# Fitting a minibinder to a strand edge on a Varroa protein

An exposed protein strand poses a mixed chemical problem. Its backbone offers polar groups for hydrogen bonding, while the side chains around it can be greasy, aromatic or charged. A binder has to cover the nonpolar surface without stranding polar groups away from water. Here the site is a patch of strands and loops on a cyclic nucleotide-binding domain-containing protein from the Varroa mite, and the binder is a helical protein of 89 residues.

Target sequence: MIIPLPSSWQRVERSLGMDDIPDLHYDRSALFEDALNPETDTDADKLKKAPRKTFYERRMLLRTMKLHPEPFFRNDKVYEDVKDFLFERRYRAGDLVFEQGNPGYHFYIIDSGDFDVIKDGVAIYRYHNKGTFGSRSLYRRTERVATIKAVTVGKLWELDCRSIRRYLARKSYLINTGELVEYKYCAVL

Starting binder: MKTIKKVFKEAIEYVDEDYVNEISLKVIDFLLELNSKLPDKFSKKFKKSVKKLKELIEEGNSKSYKKAFKEALKLYESLDMDEIIPYIV

A model of the two together, with the target as the first chain:
């Protein structure tokens, strides 16, 4: 397995605005290994893209991402880099989005509906028509710390965290080989 | 399925009958762990409440548990969960 040089990771972090986060702890080796491991990811050449977003969908997604505490999402260019991997998912009341203890594969942005956060059988929070969840799994696979259950009919935007990790790994690779000019908000290749 | 508020209100009733339910202790553990999951700006705010809550649980008698459940509910109600939840889930 080919892994980027340490300096390549610093450049990726700068290009995404992540280089000024104190105490950001992620395992760069695990992030890269997971992105390139054929047993943990689907076909790397599978290029299914999400449908184009409407003006109102784009506006809502951008605003939500800009307000997110995770610096990756607050970067002005991230939407353009990941929009093709944001898929609409619809839920009926009572549907589980994921369960506590399951491996975390996706990040979610709420478009509409109410969703309960349930930890150890206790409802600890209820989303109402806005918000996000699942960011703990962005940079590596983690177990879900809570269950997310639709309370009403709901609509989520779903982003595959493996696609994000693949995006980061490929960007670091292209910087390392000199194929990518370093600047903030670099486009996906 | 129960809310945190309902869990603690019932826990106080159980302590009056010399019982403690396991779910109330799990919710206390969740509140105690928030300090390690939140940025410093949040953890500083309830650091004193977390310390007091730990001391009451360590004391371990029915009077201290009743105080602990009341403090836990007060701590939970002081949290801006809308602002905190992205750091948890």
């Amino acid at each position: 397995m080919i892994i980027p040089l340490p300096s390549s990771w610093q450049r990726v972090e700068r290009s995404l605005g992540m280089d000024d986060i104190p105490d950001l702890h992620y395992d760069r080796s695990a992030l890269f290994e997971d992105a390139l491991n054929p047993e943990t990811d689907t076909d790397a050449d599978k290029l299914k893209k999400a449908p184009r977003k409407t003006f109102y969908e784009r506006r809502m997604l951008l605003r939500t991402m800009k307000l997110h505490p995770e610096p990756f999402f607050r970067n002005d260019k991230v939407y353009e880099d990941v929009k093709d991997f944001l898929f609409e998912r619809r839920y009926r009341a009572g549907d589980l989005v994921f369960e506590q203890g399951n491996p975390g594969y996706h990040f979610y942005i709420i478009d509409s509906g109410d969703f309960d956060v349930i930890k150890d059988g206790v409802a600890i929070y209820r989303y109402h028509n806005k918000g996000t969840f699942g960011s703990r799994s962005l940079y590596r696979r983690t177990e879900r710390v809570a269950t997310i259950k639709a309370v009403t009919v709901g609509k989520l935007w779903e982003l595959d965290c493996r696609s994000i990790r693949r995006y980061l790994a490929r960007k670091s690779y292209l910087i390392n080989t000199g194929e990518l000019v370093e600047y903030k908000y670099c486009a996906v290749l | 399925m129960k809310t945190i508020k309902k869990v603690f209100k019932e826990a106080i009733e159980y302590v009056d009958e010399d019982y403690v339910n396991e779910i109330s202790l799990k919710v206390i553990d969740f509140l105690l762990e928030l300090n390690s999951k939140l940025p410093d700006k949040f953890s500083k705010k309830f650091k004193k409440s977390v310390k007091k809550l730990k001391e009451l649980i360590e004391e371990g008698n029915s009077k201290s548990y009743k105080k602990a459940f009341k403090e836990a509910l007060k701590l939970y109600e002081s949290l801006d969960m809308d602002e905190i939840i992205p750091y948890i889930v």

Every structure and outcome below is a computed estimate, and none has been measured. Each trial alters the working design, meaning the best binder so far, and is compared with it.

## Helix 2 and the strand edge

Trial 1 combines K to D at position 26 with Y to R at position 76. On this prediction, the pair would make binding far weaker. The binder's K26 lies against target D120, and its Y76 hydrogen-bonds to the backbone of target I124. Afterward the pose shifts: D26 sits by target V122, R76 only grazes I124, and the binder's N terminus lets go of target I118 and A123. Placing an acid near D120 and losing the tyrosine's bond are both plausible causes.

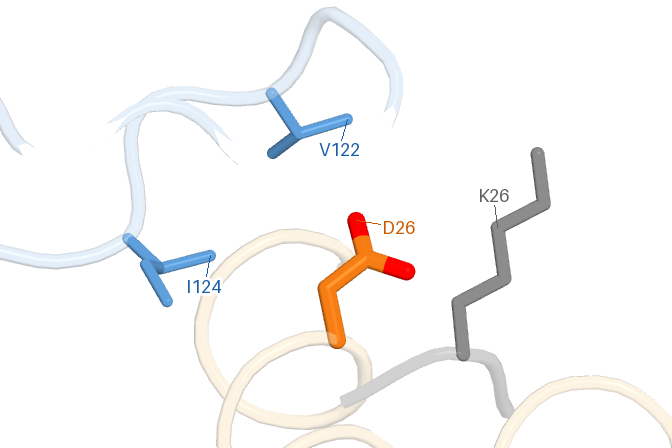
K to D at position 26 near target V122 and I124, with the old binder laid onto the new pose; in close-ups, old side chains are gray, new ones orange and target residues blue. These views use one predicted model apiece and draw its polar contacts as dashes; the text goes by what most predictions agree on, which may be fewer bonds.

Trial 2 changes I to L at position 23. The takeaway is that predicted binding holds about steady. In helix 2, I23 only skims target D120 and V122. Leucine rests more fully on V122, and binder I4 gains a backbone hydrogen bond with target A123, yet these bring no clear benefit. The starting binder remains the working design.

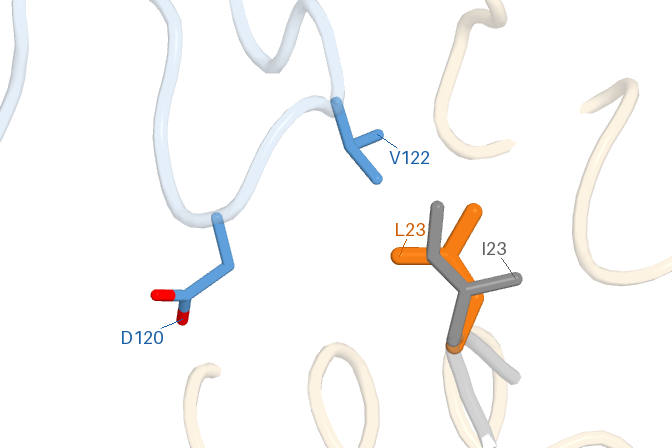
I to L at position 23, with target D120 and V122.

## Helix 5, the tail and position 30

Trial 3 pairs Y to E at position 87 with I to L at position 88, and the computed call is weaker binding. Both sit in helix 5. Position 87 still meets target P69, and position 88 still just brushes target R136 and V145. A glutamate probably covers proline less well than an aromatic ring does. Elsewhere, binder E33 gains a salt bridge to target K119, but binder K2, V7 and P86 lose their hold on target A123, V122 and P69, respectively.

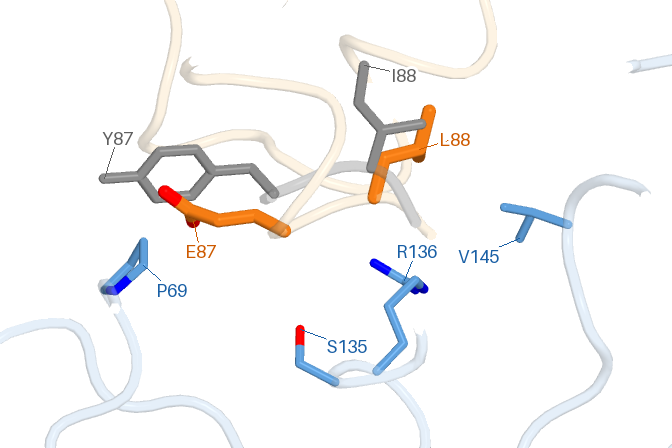
Y to E at position 87 and I to L at position 88, with target P69, S135, R136 and V145.

In trial 4, following K to Q at position 26, Y to F at position 76 and V to A at position 89, the binder is expected to bind far more weakly. No reliable placement emerges, so the new contacts are unknown. Phenylalanine lacks the hydroxyl that reaches target I124, and alanine offers less surface than the terminal V89, which lies on target F133. Glutamine also removes a positive charge near target D120. Any of these could contribute.

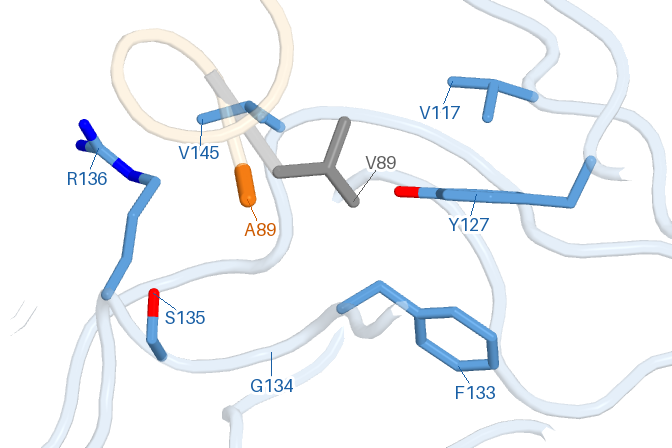
V to A at position 89, with the variant laid onto the earlier pose beside target V117, Y127, F133, G134, S135, R136 and V145.

Trial 5, F to D at position 30, roughly matches the working design in predicted binding. In helix 2, F30 covers target K119 and I124. Aspartate keeps only K119 and comes close to the like charge of target D120. Attraction to the lysine may offset that repulsion, and the ring appears dispensable here. The substitution is not kept.

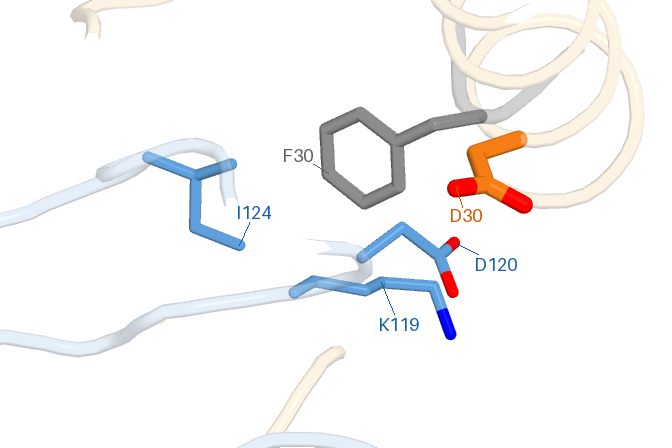
F to D at position 30, with target K119, D120 and I124.

Trial 6 makes F to M at position 30 and Y to V at position 76, and predicted affinity drops steeply. The binder has no dependable pose to inspect. Both original rings contact target I124, but position 30 has just tolerated a more drastic change. Suspicion therefore leans toward valine, which is short and cannot make the tyrosine's hydrogen bond.

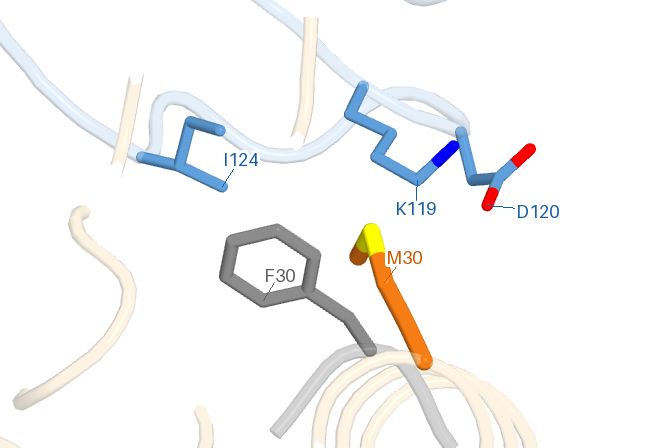
F to M at position 30, with the variant laid onto the earlier pose beside target K119, D120 and I124.

Trial 7 tests V to D at position 89 alone. As modelled, it would make binding far weaker, and the binder's placement is again uncertain. V89 sets its side chain against target F133 while its backbone bonds to target G134. A charged group likely pays heavily for leaving water to enter that nonpolar setting.

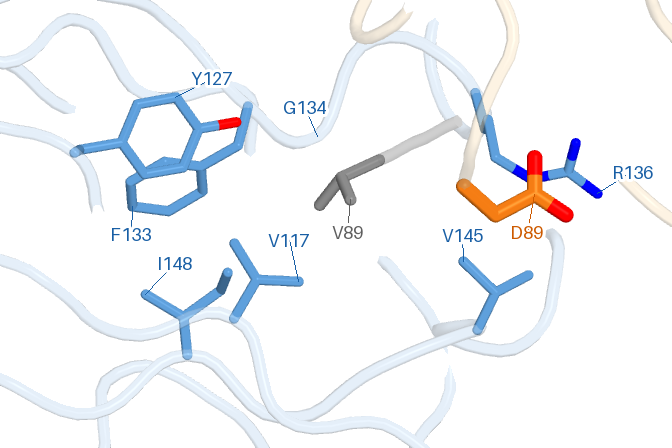
V to D at position 89, with the variant laid onto the earlier pose beside target V117, Y127, F133, G134, R136, V145 and I148.

## Around the rim and the F133 patch

Trial 8 brings together K to N at position 2, Y to L at position 76 and M to F at position 81. The upshot is that predicted binding deteriorates. F81 lies on target Y125 as methionine does, but N2 loses the backbone bond to target A123, and L76 no longer holds target I124. Binder M1 and V7 also disengage. A loosened grip along the strand seems to outweigh gains elsewhere, such as binder V89 reaching target V117.

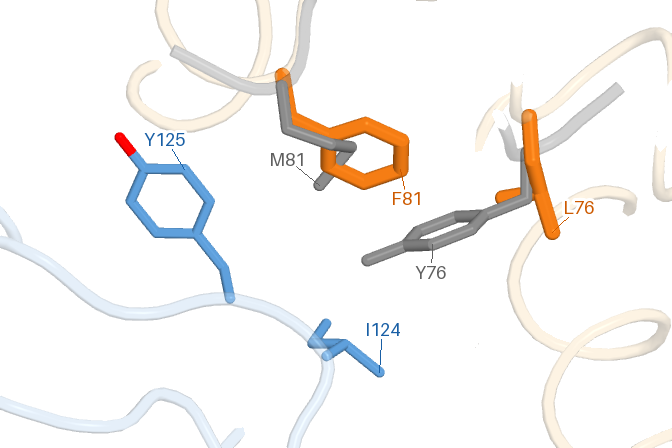
M to F at position 81 and Y to L at position 76, with target I124 and Y125.

For trial 9, K to N at position 26 with K to I at position 37, the computed call is improved binding. N26 touches target D120 more lightly than lysine does, while I37 just reaches target R136, where K37 has no lasting contact. Removing a positive charge near that arginine may help. Binder P86 also gains a hydrogen bond to target S135, V89 reaches target V117, and M1 meets target V122. Neither substitution can take sole credit, and both enter the working design.

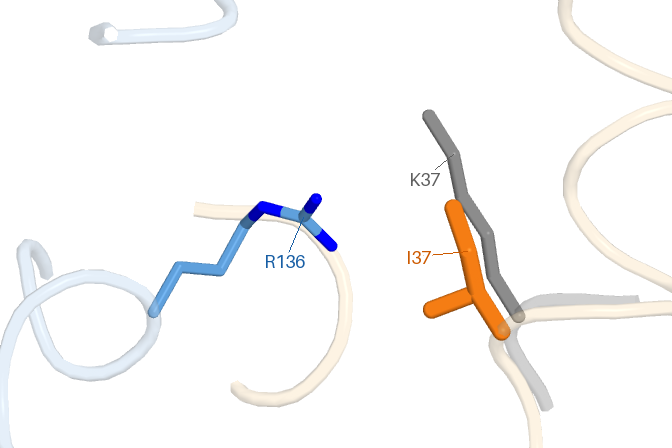
K to I at position 37, with target R136.

In trial 10, after F to H at position 30 and V to T at position 89, the binder is predicted to bind far more weakly. H30 keeps target K119, leaves I124 and hydrogen-bonds to D120. V89 by now nestles among target V117, F133 and I148, with backbone bonds to G134 and S135. Threonine gains a bond to target Y127 but loses I148 and S135. Though similar to valine in shape, it may be too polar for this spot.

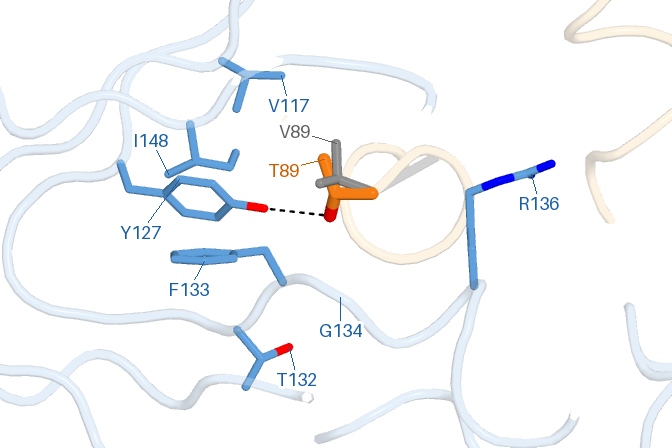
V to T at position 89, with target V117, Y127, T132, F133, G134, R136 and I148.

Trial 11, comprising M to V at position 1, D to F at position 82 and V to S at position 89, underperforms the working design in predicted binding. V1 keeps most of methionine's contacts, losing target G121. F82 trades the aspartate's hydrogen bond to target Y125 for contact with Y127, K130 and G131. S89 still meets target F133 and bonds to G134, but gives up V117, I148 and S135. Either the lost Y125 bond or the smaller, polar tail could explain the decline.

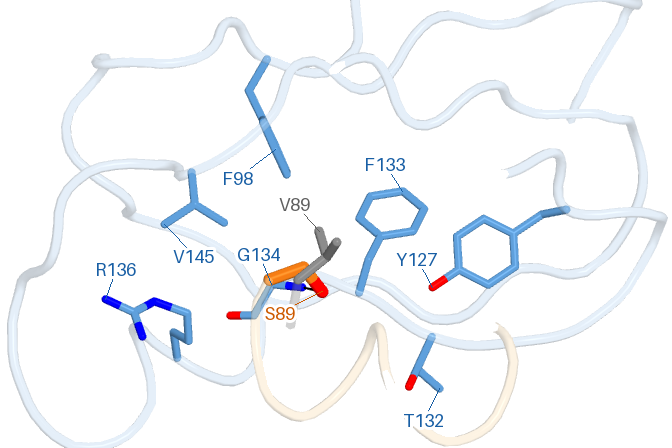
V to S at position 89, with target F98, Y127, T132, F133, G134, R136 and V145.

Trial 12 changes N to T at position 61, and expected affinity goes down. Neither residue makes lasting contact with the target from this binder loop, so the contacts do not explain the result.

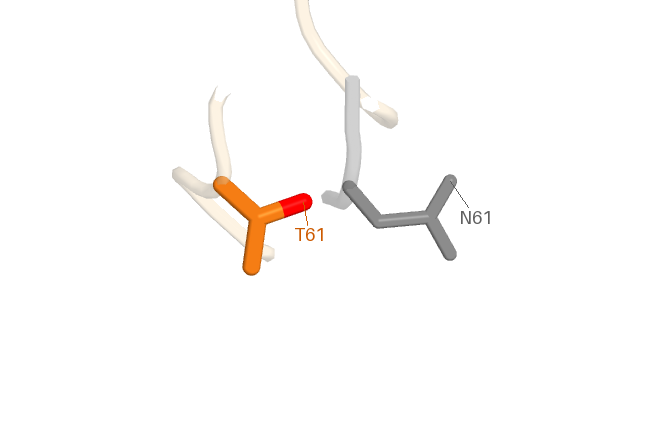
N to T at position 61, with no target residue near enough to draw.

## The N terminus and the turn beside V122

Trial 13 combines M to S at position 1, K to M at position 2 and I to L at position 23. By this prediction, the set would make binding stronger. S1 keeps only target I118 from methionine's broad footprint, and M2 preserves the backbone bond to target A123. L23 settles on target G121 and V122, where isoleucine only skims V122, and binder N26 now bonds to the backbone of target D120. Leucine alone made little difference earlier, so the gain may depend on its new company. All three substitutions are carried forward.

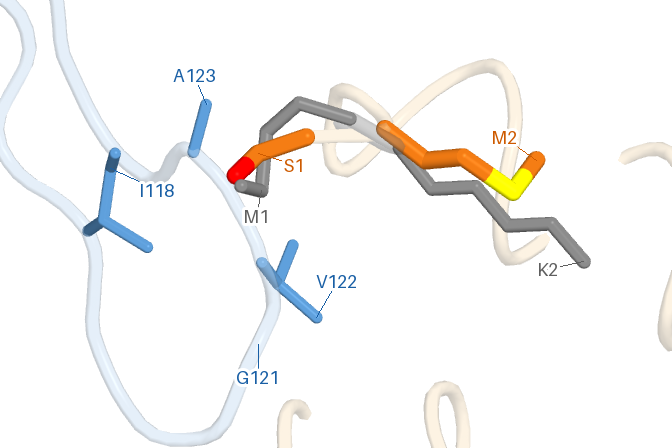
M to S at position 1 and K to M at position 2, with target I118, G121, V122 and A123.

Trial 14 changes V to A at position 27, and the takeaway is that predicted binding improves. Valine presses on target V122 from helix 2, whereas alanine hardly reaches it. Meanwhile, binder I4 gains a backbone hydrogen bond with target A123. The smaller side chain may let the strand seat more closely, and alanine also suits a helix. A27 joins the working design.

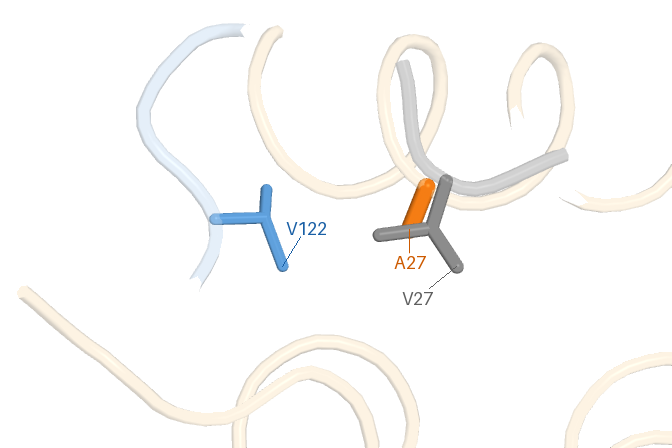
V to A at position 27, with target V122.

For trial 15, L to V at position 23 with M to N at position 81, the computed call is much weaker binding. The shorter V23 scarcely reaches target G121 and V122. N81 still meets target Y125, but offers its ring a polar amide in place of a greasy chain. Binder V89 also loses target V117 and S135. Thinner nonpolar cover at either position is a reasonable explanation.

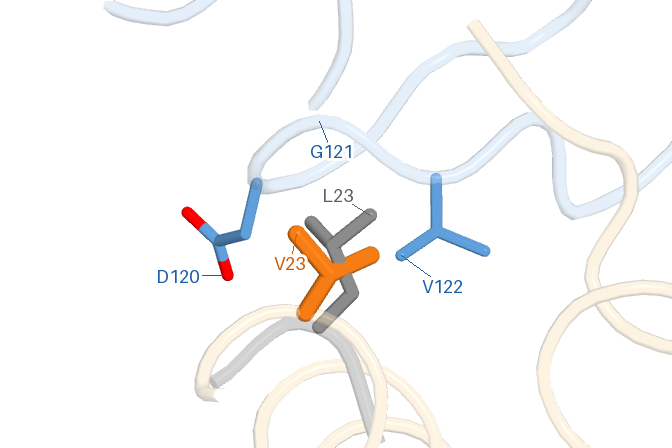
L to V at position 23, with target D120, G121 and V122.

In trial 16, following M to K at position 2, E to S at position 55 and D to E at position 82, the binder is expected to bind more weakly. K2 keeps the backbone bond to target A123, and position 55 stays clear of the target. The longer E82 touches target Y125 without hydrogen-bonding to it. Binder I4 and Y76 also lose their bonds to target A123 and I124, suggesting a poorer fit along the strand. None of these substitutions is kept.

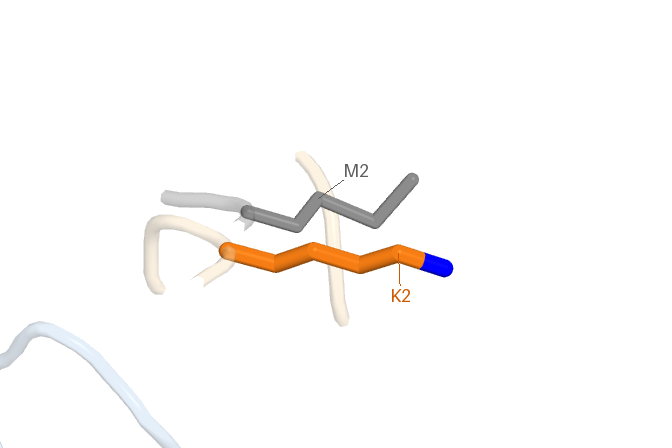
M to K at position 2, with no target residue near enough to draw.

## What this target wants

The best design is the one from trial 14, carrying S1, M2, L23, N26, A27 and I37. It has a confidently modelled interface and is predicted to bind far better than the starting binder.

Final binder: SMTIKKVFKEAIEYVDEDYVNELSLNAIDFLLELNSILPDKFSKKFKKSVKKLKELIEEGNSKSYKKAFKEALKLYESLDMDEIIPYIV

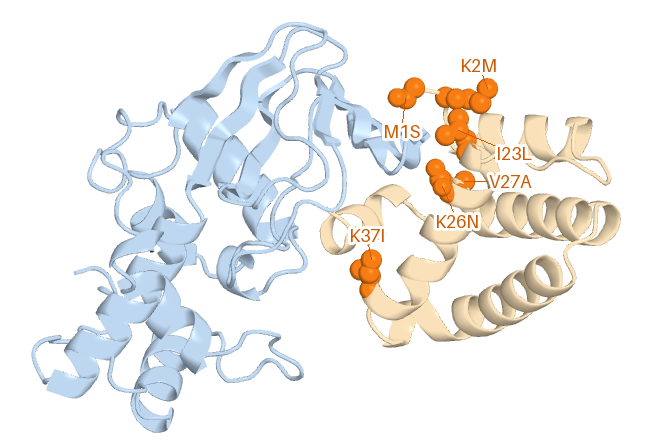
The final complex, with the target pale blue, the binder pale orange and side chains that differ from the start as orange spheres.

The predictions favor a binder that satisfies the strand's backbone: positions 2 and 4 pair with target A123, Y76 bonds to target I124, and N26 to target D120. Every variant lacking Y76 is predicted to bind worse, though each carries other substitutions too. Around target V122, the preferred arrangement is nonpolar I4, V7 and L23, with a small residue at position 27. Binder F30 and E33 meet target K119, but position 30 need not be aromatic.

At the other end, the predictions favor nonpolar M81 and I85 on target Y125, a short D82 hydrogen-bonding to it, and P86 and Y87 over target P69. The terminal V89 fits against target V117, F133 and I148 while its backbone bonds to G134 and S135. Above all, avoid an acid at position 89, and be wary of smaller or polar residues there, of replacing Y76, and of shortening L23 or making position 81 polar.